# Mutating a nanobody against a bacterial RNA-binding protein

The target is a bacterial RNA-binding protein, possibly a single domain of it: MKKIRRKLKRPVALGEILQDVLRASKIDINLEMVKLCDLWDNTVGPVIARNAQPGAIKGGLLVVHVSGASWMHHLQFEKEELIQKLNDALGKAAISDMRFKIGRL

The starting nanobody, numbered sequentially along its chain: QVQLVESGGGSVQAGGSLRLSCAASGYTDRISLIAWFRQAPGKGDERVAVIYIKRGITNYADSVKGRFTISQDNAKNTVYLQMNSLKPEDTALYYCASIIFYYGGGDEENWGQGTQVTVSS

Predicted structure:
């Protein structure tokens, strides 16, 4: 029997999940935003990813920066489908609405 | 699976410096963030510093701001915690943890075993 498997100290309190500990601290990292950024390209596809990037999540509102007005209009039409795809990627209904802003990516 | 090994702990006098290393192996390209925690005797775990690997964004506990710096060397798959102006209250077991985010959930969390830092008066 290996003694290493029976270590008495854990880096985090017994039964705690790292994400929950990070959320309980007063850090300004939004874990949903980190996950969204990591999964973005594969979730929306390379064409959308080159022209739209996530900017911020606040209270269920996702702000997306887009490269130009034609992309803003295109993505506005697909907003509900994008929200569904992004929430599926996150594994929860973290996004309830999207807003688009034209800007450099 | 990601494995994390801490090193660089030891004993120093107050005012001294140490640099801790968190060396990652396994699917290191997929790590989203690495966090440093510490556990002092009679205290709960304290988040010390966090780095979002791909963007290099960092965050610190108020108790260590200006004294501790988290950084990364992606060529070595290693995250560092430079600890300056150490105080006796910094004495703790320091450990790192990582997160990999997966589509749809089932995110992977990995923990190191820790390295002891002791700061004497």
């Amino acid at each position: 029997m290996k003694k290493i498997r029976r270590k008495l100290k854990r880096p985090v309190a017994l039964g705690e999940i790292l994400q929950d500990v990070l959320r309980a601290s007063k850090i300004d990292i939004n874990l949903e935003m980190v996950k969204l950024c990591d999964l973005w390209d594969n979730t929306v596809g390379p064409v959308i990813a080159r022209n739209a990037q996530p900017g911020a999540i606040k209270g269920g509102l996702l702000v997306v920066h887009v490269s130009g007005a034609s992309w803003m209009h295109h993505l506005q039409f697909e907003k509900e489908e994008l929200i569904q795809k992004l929430n599926d990627a996150l594994g929860k209904a973290a996004i309830s609405d999207m807003r688009f802003k034209i800007g450099r990516l | 699976q990601v494995q994390l090994v801490e090193s660089g702990g030891g004993s120093v006098q107050a005012g001294g410096s140490l640099r801790l290393s968190c060396a990652a192996s396994g699917y290191t390209d997929r790590i989203s963030l690495i966090a440093w925690f510490r556990q002092a005797p009679g205290k709960g775990d304290e988040r010390v510093a966090v780095i979002y690997i791909k963007r290099g964004i960092t965050n610190y506990a108020d108790s260590v701001k200006g004294r501790f710096t988290i950084s990364q060397d992606n060529a070595k798959n290693t995250v560092y915690l430079q600890m300056n102006s150490l105080k006796p209250e910094d004495t703790a077991l320091y450990y790192c943890a990582s997160i990999i985010f997966y589509y749809g959930g089932g995110d992977e969390e990995n923990w190191g075993q820790g390295t002891q830092v002791t700061v004497s008066s």

All structures and binding effects described here are computed rather than measured.

## Round 1: Tyr52Val and Gly104Arg

With Tyr52Val in CDR2 and Gly104Arg in CDR3, the nanobody is expected to be a stronger binder than the starting design. Tyr52 lies against target Val34, whereas the smaller valine touches both Val34 and Ile29. Binder Val50 and Ile57 also pick up target Ile27 and Ile29, respectively, as though CDR2 now fits this hydrophobic loop more closely.

Arg104 keeps glycine's main-chain hydrogen bond to target Ala89 and adds packing and a salt bridge with Asp88. Either mutation could account for the gain, and both carry forward into the current lead.

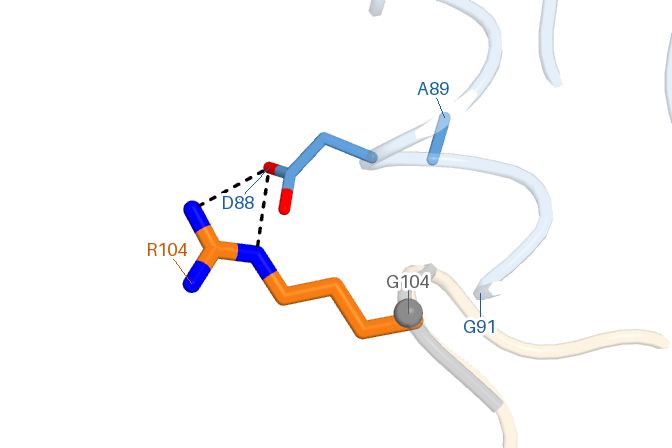
Gly104Arg beside target Asp88, Ala89 and Gly91, with the old residue in gray, the new one in orange and the target's residues in blue. The close-ups each come from a single predicted structure, whose polar contacts are dashed; a bond that most other predictions lack is treated as absent in the text.

## Round 2: Lys54Gly and Ile99Leu

Lys54Gly in CDR2 and Ile99Leu in CDR3 are expected to give a weaker binder than the current lead. Lys54 only grazes target Cys37 and Asp38, so glycine gives up little. Ile99 rests on target Leu18 and Gln19, but leucine keeps only Gln19, and framework Phe37 and Arg47 lose target Leu22. The altered branching may fit this helix less well, despite new salt bridges elsewhere to target Asp38.

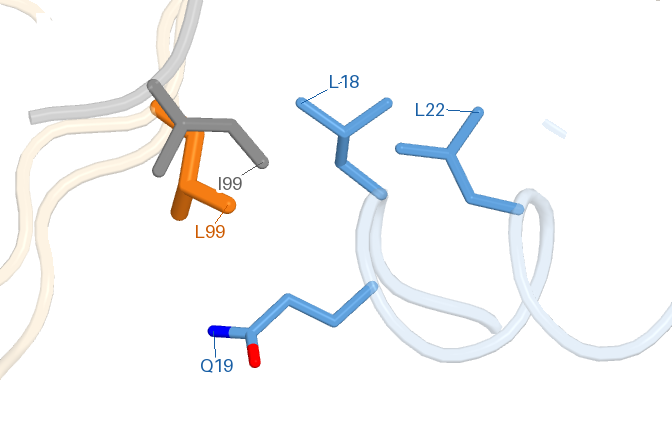
Ile99Leu with target Leu18, Gln19 and Leu22.

## Round 3: Ser98Val and Asp107His

The CDR3 pair Ser98Val and Asp107His is also expected to make a weaker binder. Residue 98 just brushes target Leu18, whether serine or valine. Asp107, though close to the like charge of target Glu16, hydrogen-bonds to Gln19 and forms a salt bridge with Lys35. Histidine retains only a glancing contact with Gln19, making those lost polar interactions the likelier cost.

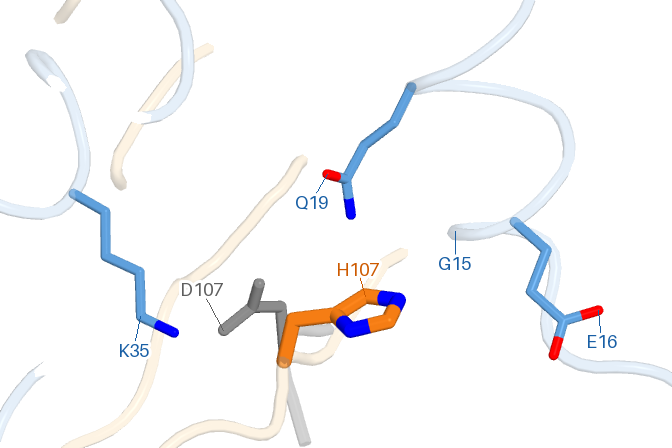
Asp107His with target Glu16, Gln19 and Lys35.

## Round 4: Arg104Tyr and Glu109Asp

A much weaker binder is expected from Arg104Tyr and Glu109Asp, both in CDR3. Tyr104 keeps the packing on target Asp88 and the backbone bond to Ala89, but cannot form the salt bridge. Glu109 hydrogen-bonds to the backbone of target Ile17, Leu18 and Gln19, at the start of a helix, where exposed amides welcome a carboxylate. Aspartate, a methylene shorter, probably cannot reach them: it contacts target Leu14 instead, and the nanobody shifts.

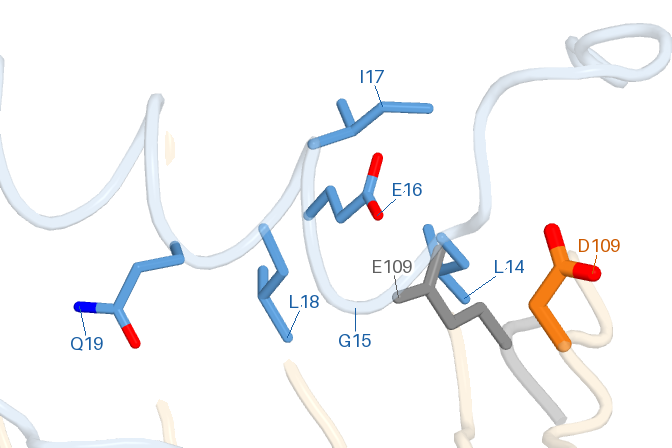
Glu109Asp with the target stretch from Leu14 to Gln19.

## Round 5: Tyr102Phe and Glu109Arg

Combining Tyr102Phe and Glu109Arg in CDR3 is expected to produce a far weaker binder. Tyr102 makes a backbone hydrogen bond to target Lys35, while Phe102 merely skims Leu39 and Ala89 in a displaced complex. Arg109 loses glutamate's bonds to the helix and hardly reaches target Leu18 and Gln19. A positively charged donor is a poor partner for backbone amides, which plausibly explains much of the loss.

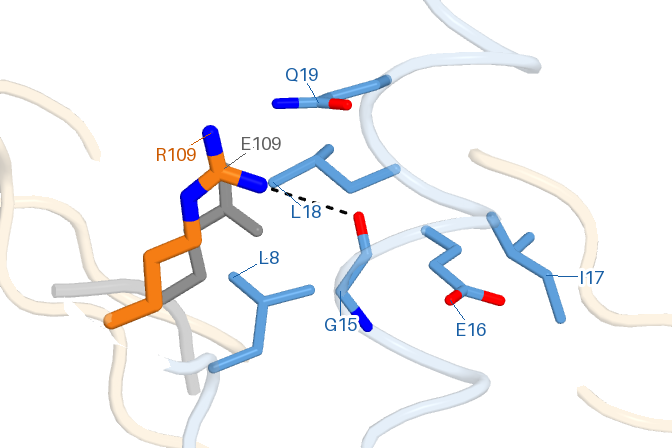
Glu109Arg with target Leu8 and Gly15 through Gln19.

## Round 6: Arg55Phe and Ala97Phe

The variant carrying Arg55Phe in CDR2 and Ala97Phe in CDR3 is expected to be a weaker binder. Arg55 lies against target Cys37, and Phe55 adds Leu14 and Leu18 as the nanobody reorients. Ala97 sits against target Leu18, but Phe97 finds no lasting contact, and framework Phe37 loses target Val21 and Leu22. The ring at 97 may simply be too large for the space alanine occupies.

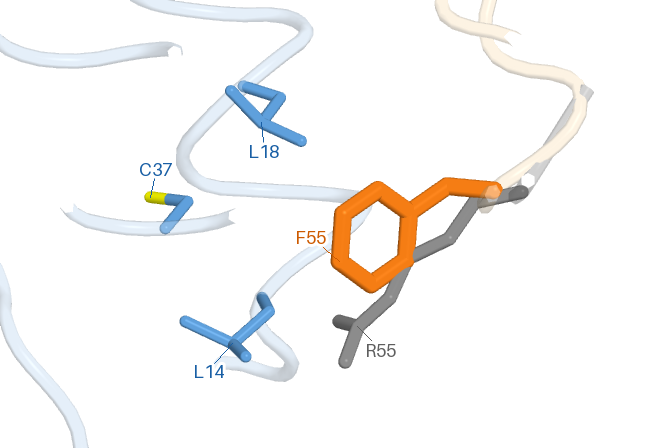
Arg55Phe with target Leu14, Leu18 and Cys37, the old binder superimposed on the new pose.

## Round 7: Phe101Leu and Arg104Lys

With Phe101Leu and Arg104Lys in CDR3, the expectation is a much weaker binder. In the current lead, Phe101 covers target Gln19, Val34 and Lys35, and Arg104 pairs with Asp88. Leucine offers less surface and lysine a different charged tip, but the variant cannot be placed reliably on the target, so its contacts cannot tell us which matters.

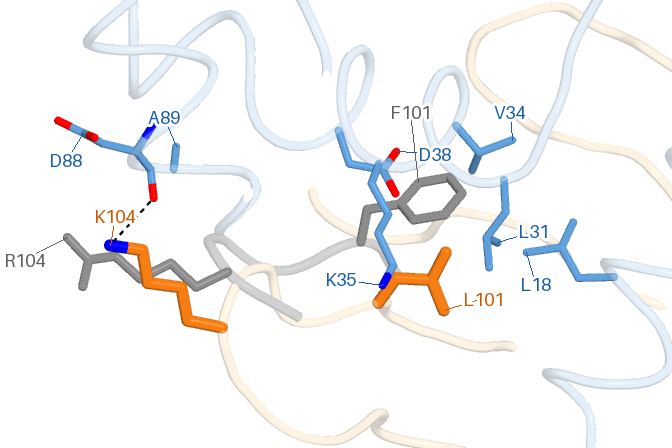
Phe101Leu and Arg104Lys with target residues including Val34, Lys35, Asp88 and Ala89.

## Round 8: Arg55Met and Asp107Glu

Arg55Met in CDR2 and Asp107Glu in CDR3 are expected to yield a far weaker binder. Methionine keeps target Cys37 and adds Ile29 and Val34. Glu107, however, gives up aspartate's bonds to target Gln19 and Lys35 and only brushes Gly15. The nanobody slides, taking Phe37 from target Leu18, Val21 and Leu22 to Leu14 and Ile17. Length may therefore matter at 107 as well as charge, although methionine could also drive the move.

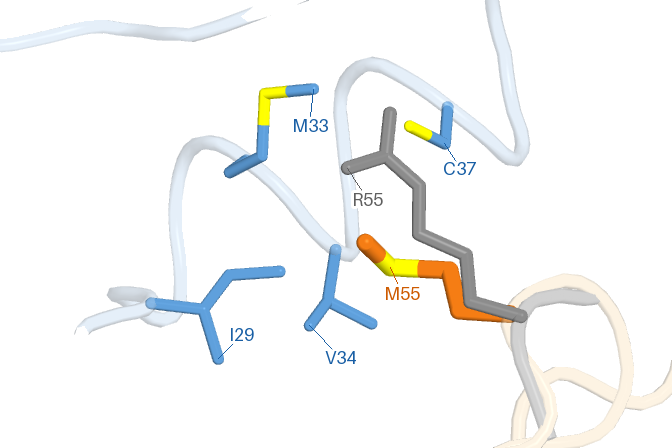
Arg55Met with target Ile29, Met33, Val34 and Cys37, the old binder overlaid on the new pose.

## Round 9: Val52Tyr and Glu109Arg

Pairing the reversion Val52Tyr with Glu109Arg is expected to give a much weaker binder. No dependable arrangement of the complex emerges. The mutations replace both the valine that touches target Ile29 and Val34 and the carboxylate that caps the target helix. Since the starting design docks with Tyr52, Arg109 is the stronger suspect, in line with round 5.

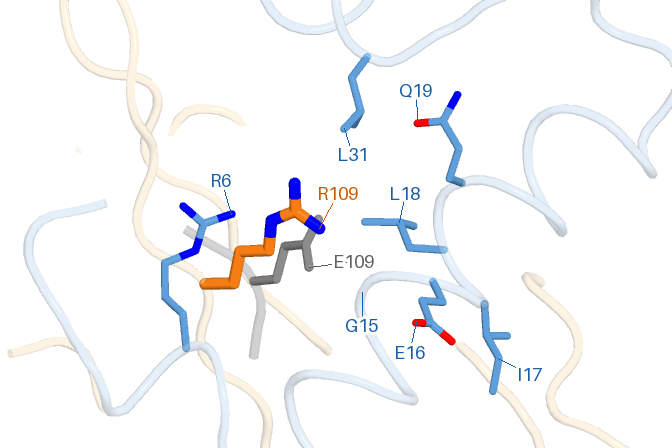
Glu109Arg with target Arg6, Gly15 through Gln19, and Leu31.

## Round 10: Ser32Trp and Arg104Lys

A far weaker binder is likewise expected when Ser32Trp in CDR1 accompanies Arg104Lys. Ser32 hydrogen-bonds to target Asp38, and a bulky indole may not fit where that small hydroxyl does. The variant's position is too uncertain to show this, however, and lysine in place of the arginine facing target Asp88 is shared with round 7, so it may contribute.

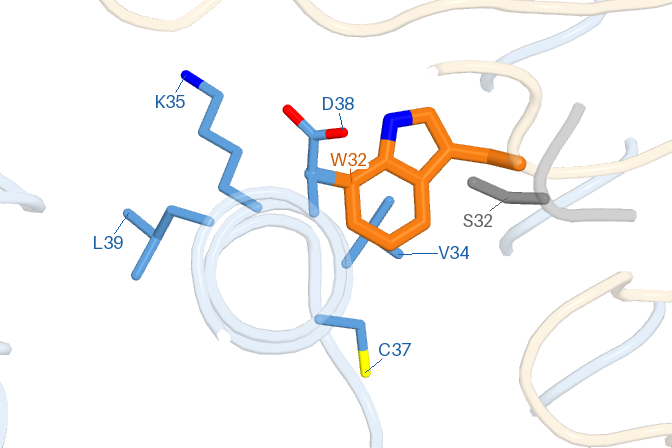
Ser32Trp with target Val34, Lys35, Cys37, Asp38 and Leu39.

## Round 11: Arg55Tyr and Asp107Arg

With Arg55Tyr and Asp107Arg, the nanobody is expected to be a much weaker binder. There is no trustworthy model of the new contacts, including whether Tyr55 keeps target Cys37. Reversing the charge at 107 would set arginine against target Lys35, aspartate's salt-bridge partner, so repulsion is a reasonable guess.

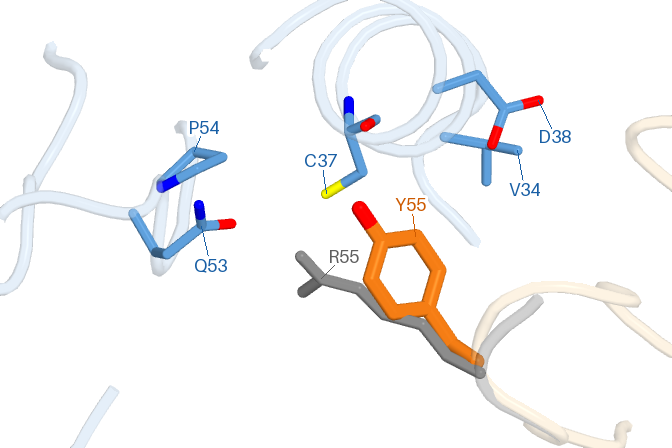
Arg55Tyr with target Val34, Cys37, Asp38, Gln53 and Pro54, the variant superimposed on the earlier design's pose.

## Round 12: Val52Phe and Arg104Gly

Val52Phe together with Arg104Gly is expected to make a far weaker binder. Like the original tyrosine, Phe52 touches target Val34 but misses Ile29. The nanobody shifts, with Ile57 also losing target Ile29 and Phe37 losing target Leu22. Gly104 gives up target Asp88 while keeping the backbone bond to Ala89. This roughly reverses round 1 and suggests that a ring at 52 holds CDR2 away from the target loop.

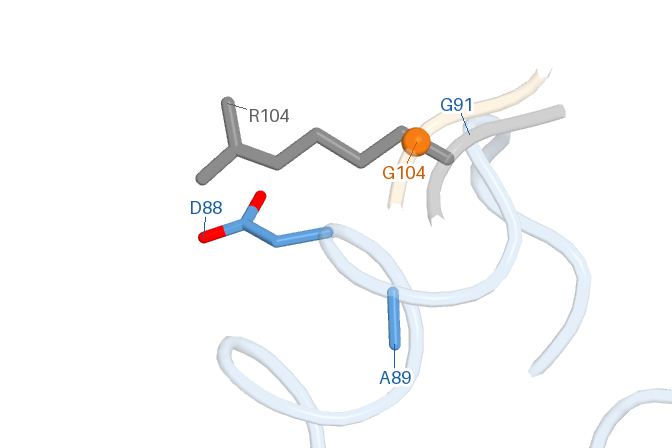
Arg104Gly with target Asp88, Ala89 and Gly91.

## Round 13: Ser32Asp and Ile57Thr

Ser32Asp in CDR1 and Ile57Thr in CDR2 are expected to leave a much weaker binder. The complex cannot be modelled with confidence, so any explanation rests on the old contacts. Aspartate would bring a negative charge up to target Asp38, serine's hydrogen-bond partner, and threonine would offer target Ile29 less hydrophobic surface than isoleucine does.

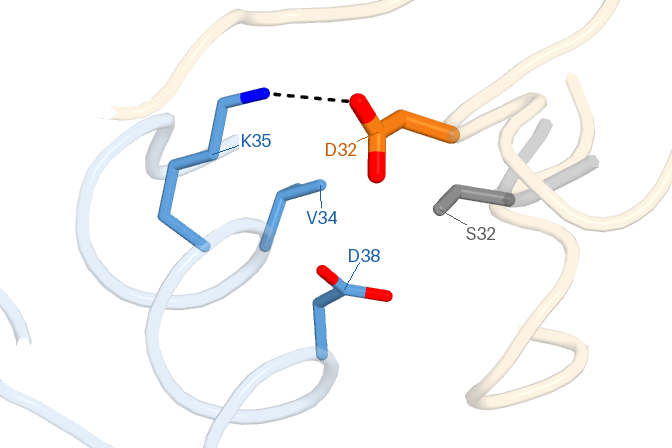
Ser32Asp with target Val34, Lys35 and Asp38.

## Round 14: Lys54Gly and Arg104Gly

Lys54Gly together with Arg104Gly is expected to make a stronger binder, and this variant becomes the current lead. Gly54 drops lysine's faint contacts with target Cys37 and Asp38. Gly104 loses the packing and salt bridge with target Asp88 but preserves the backbone bond to Ala89. These contacts do not explain the gain, though glycine might let the loops settle with less strain.

Each mutation has already appeared in a losing pair, which now points toward Ile99Leu in round 2 and Val52Phe in round 12 as the harmful partners.

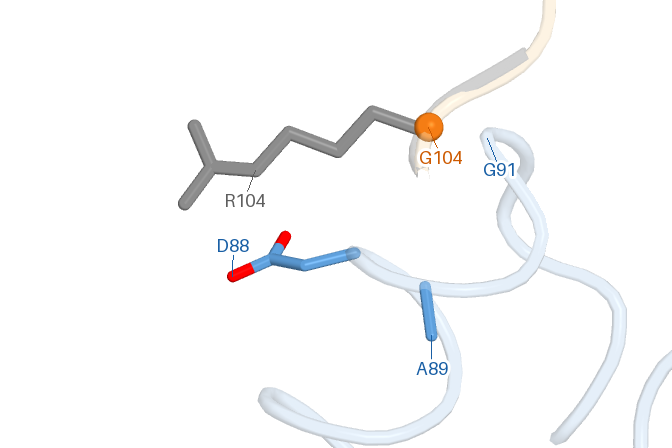
Arg104Gly beside target Asp88, Ala89 and Gly91.

## Round 15: Phe101His and Gly105Leu

Against the current lead, Phe101His and Gly105Leu in CDR3 are expected to give a far weaker binder. Phe101 lies on target Val34 and Lys35, while Gly105 passes lightly over Lys35 and Ala89 through Gly91. The variant has no reliable placement. Histidine may be too polar for phenylalanine's site, or leucine may crowd the loop against the target.

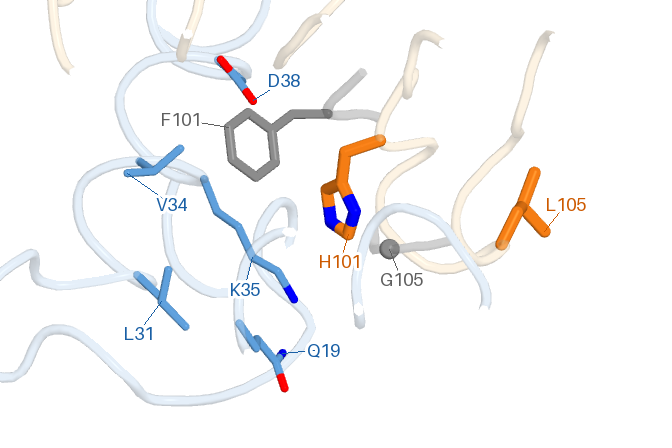
Phe101His and Gly105Leu with target Gln19, Leu31, Val34, Lys35 and Asp38.

## Round 16: Asn59Asp and Ile99Thr

A much weaker binder is expected from Asn59Asp in CDR2 with Ile99Thr in CDR3. Asp59 keeps asparagine's packing on target Ile27 and Ile29 and gains a hydrogen bond to the backbone of Asp28, but sits near that residue's negative charge. Thr99 only grazes target Leu18, where isoleucine rests on both Leu18 and Gln19, and the nanobody shifts. Repulsion and poorer packing could both contribute.

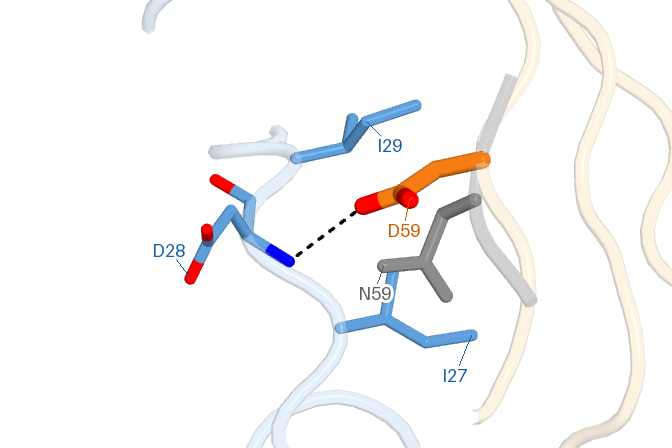
Asn59Asp with target Ile27, Asp28 and Ile29.

## The resulting design: Tyr52Val and Lys54Gly

The best design overall comes from round 14 and is expected to be a much stronger binder than the starting nanobody. It carries Tyr52Val and Lys54Gly, with position 104 back to glycine, and its interface is predicted with confidence.

Its sequence is: QVQLVESGGGSVQAGGSLRLSCAASGYTDRISLIAWFRQAPGKGDERVAVIVIGRGITNYADSVKGRFTISQDNAKNTVYLQMNSLKPEDTALYYCASIIFYYGGGDEENWGQGTQVTVSS

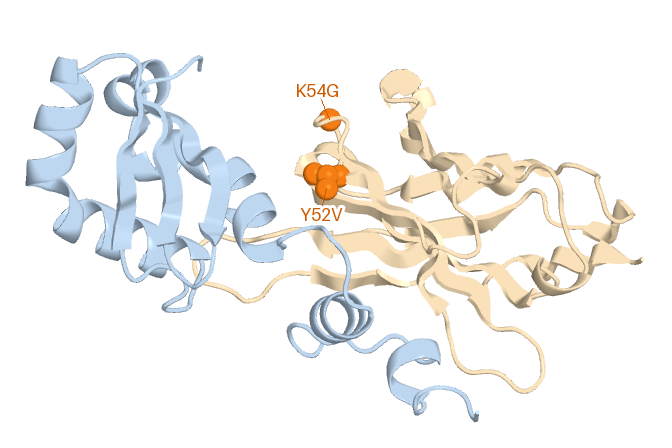
The whole final complex, with the target pale blue, the binder pale orange and the changes from the start, Tyr52Val and Lys54Gly, as orange spheres.

## What this target wants from a binder

The predictions favor hydrophobic cover over the target's Leu18, Val21 and Leu22 helix face, supplied by binder Phe37, Ala97, Ile99 and Trp111, with Arg47 alongside hydrogen-bonding to target Ser25. Next to this, target Ile27, Ile29 and Val34 suit aliphatic side chains at binder positions 50, 52 and 57, with a neutral Asn59 nearby and Phe101 over target Val34 and Lys35.

They also favor precisely sized polar groups: binder Glu109 capping the target helix at Ile17 through Gln19, Asp107 bridging target Gln19 and Lys35, and Ser32 meeting target Asp38. Glycine serves at binder positions 54 and 104, and the backbone bond from 104 to target Ala89 needs no side chain.

Because the mutations come in pairs, individual penalties remain inferences. With that caution, the predictions favor avoiding aromatic rings at binder positions 52 and 97, bulk at 32 and 105, acids facing target Asp28 or Asp38, replacements for Ile99 or Phe101, and changes of length or charge at Asp107 and Glu109.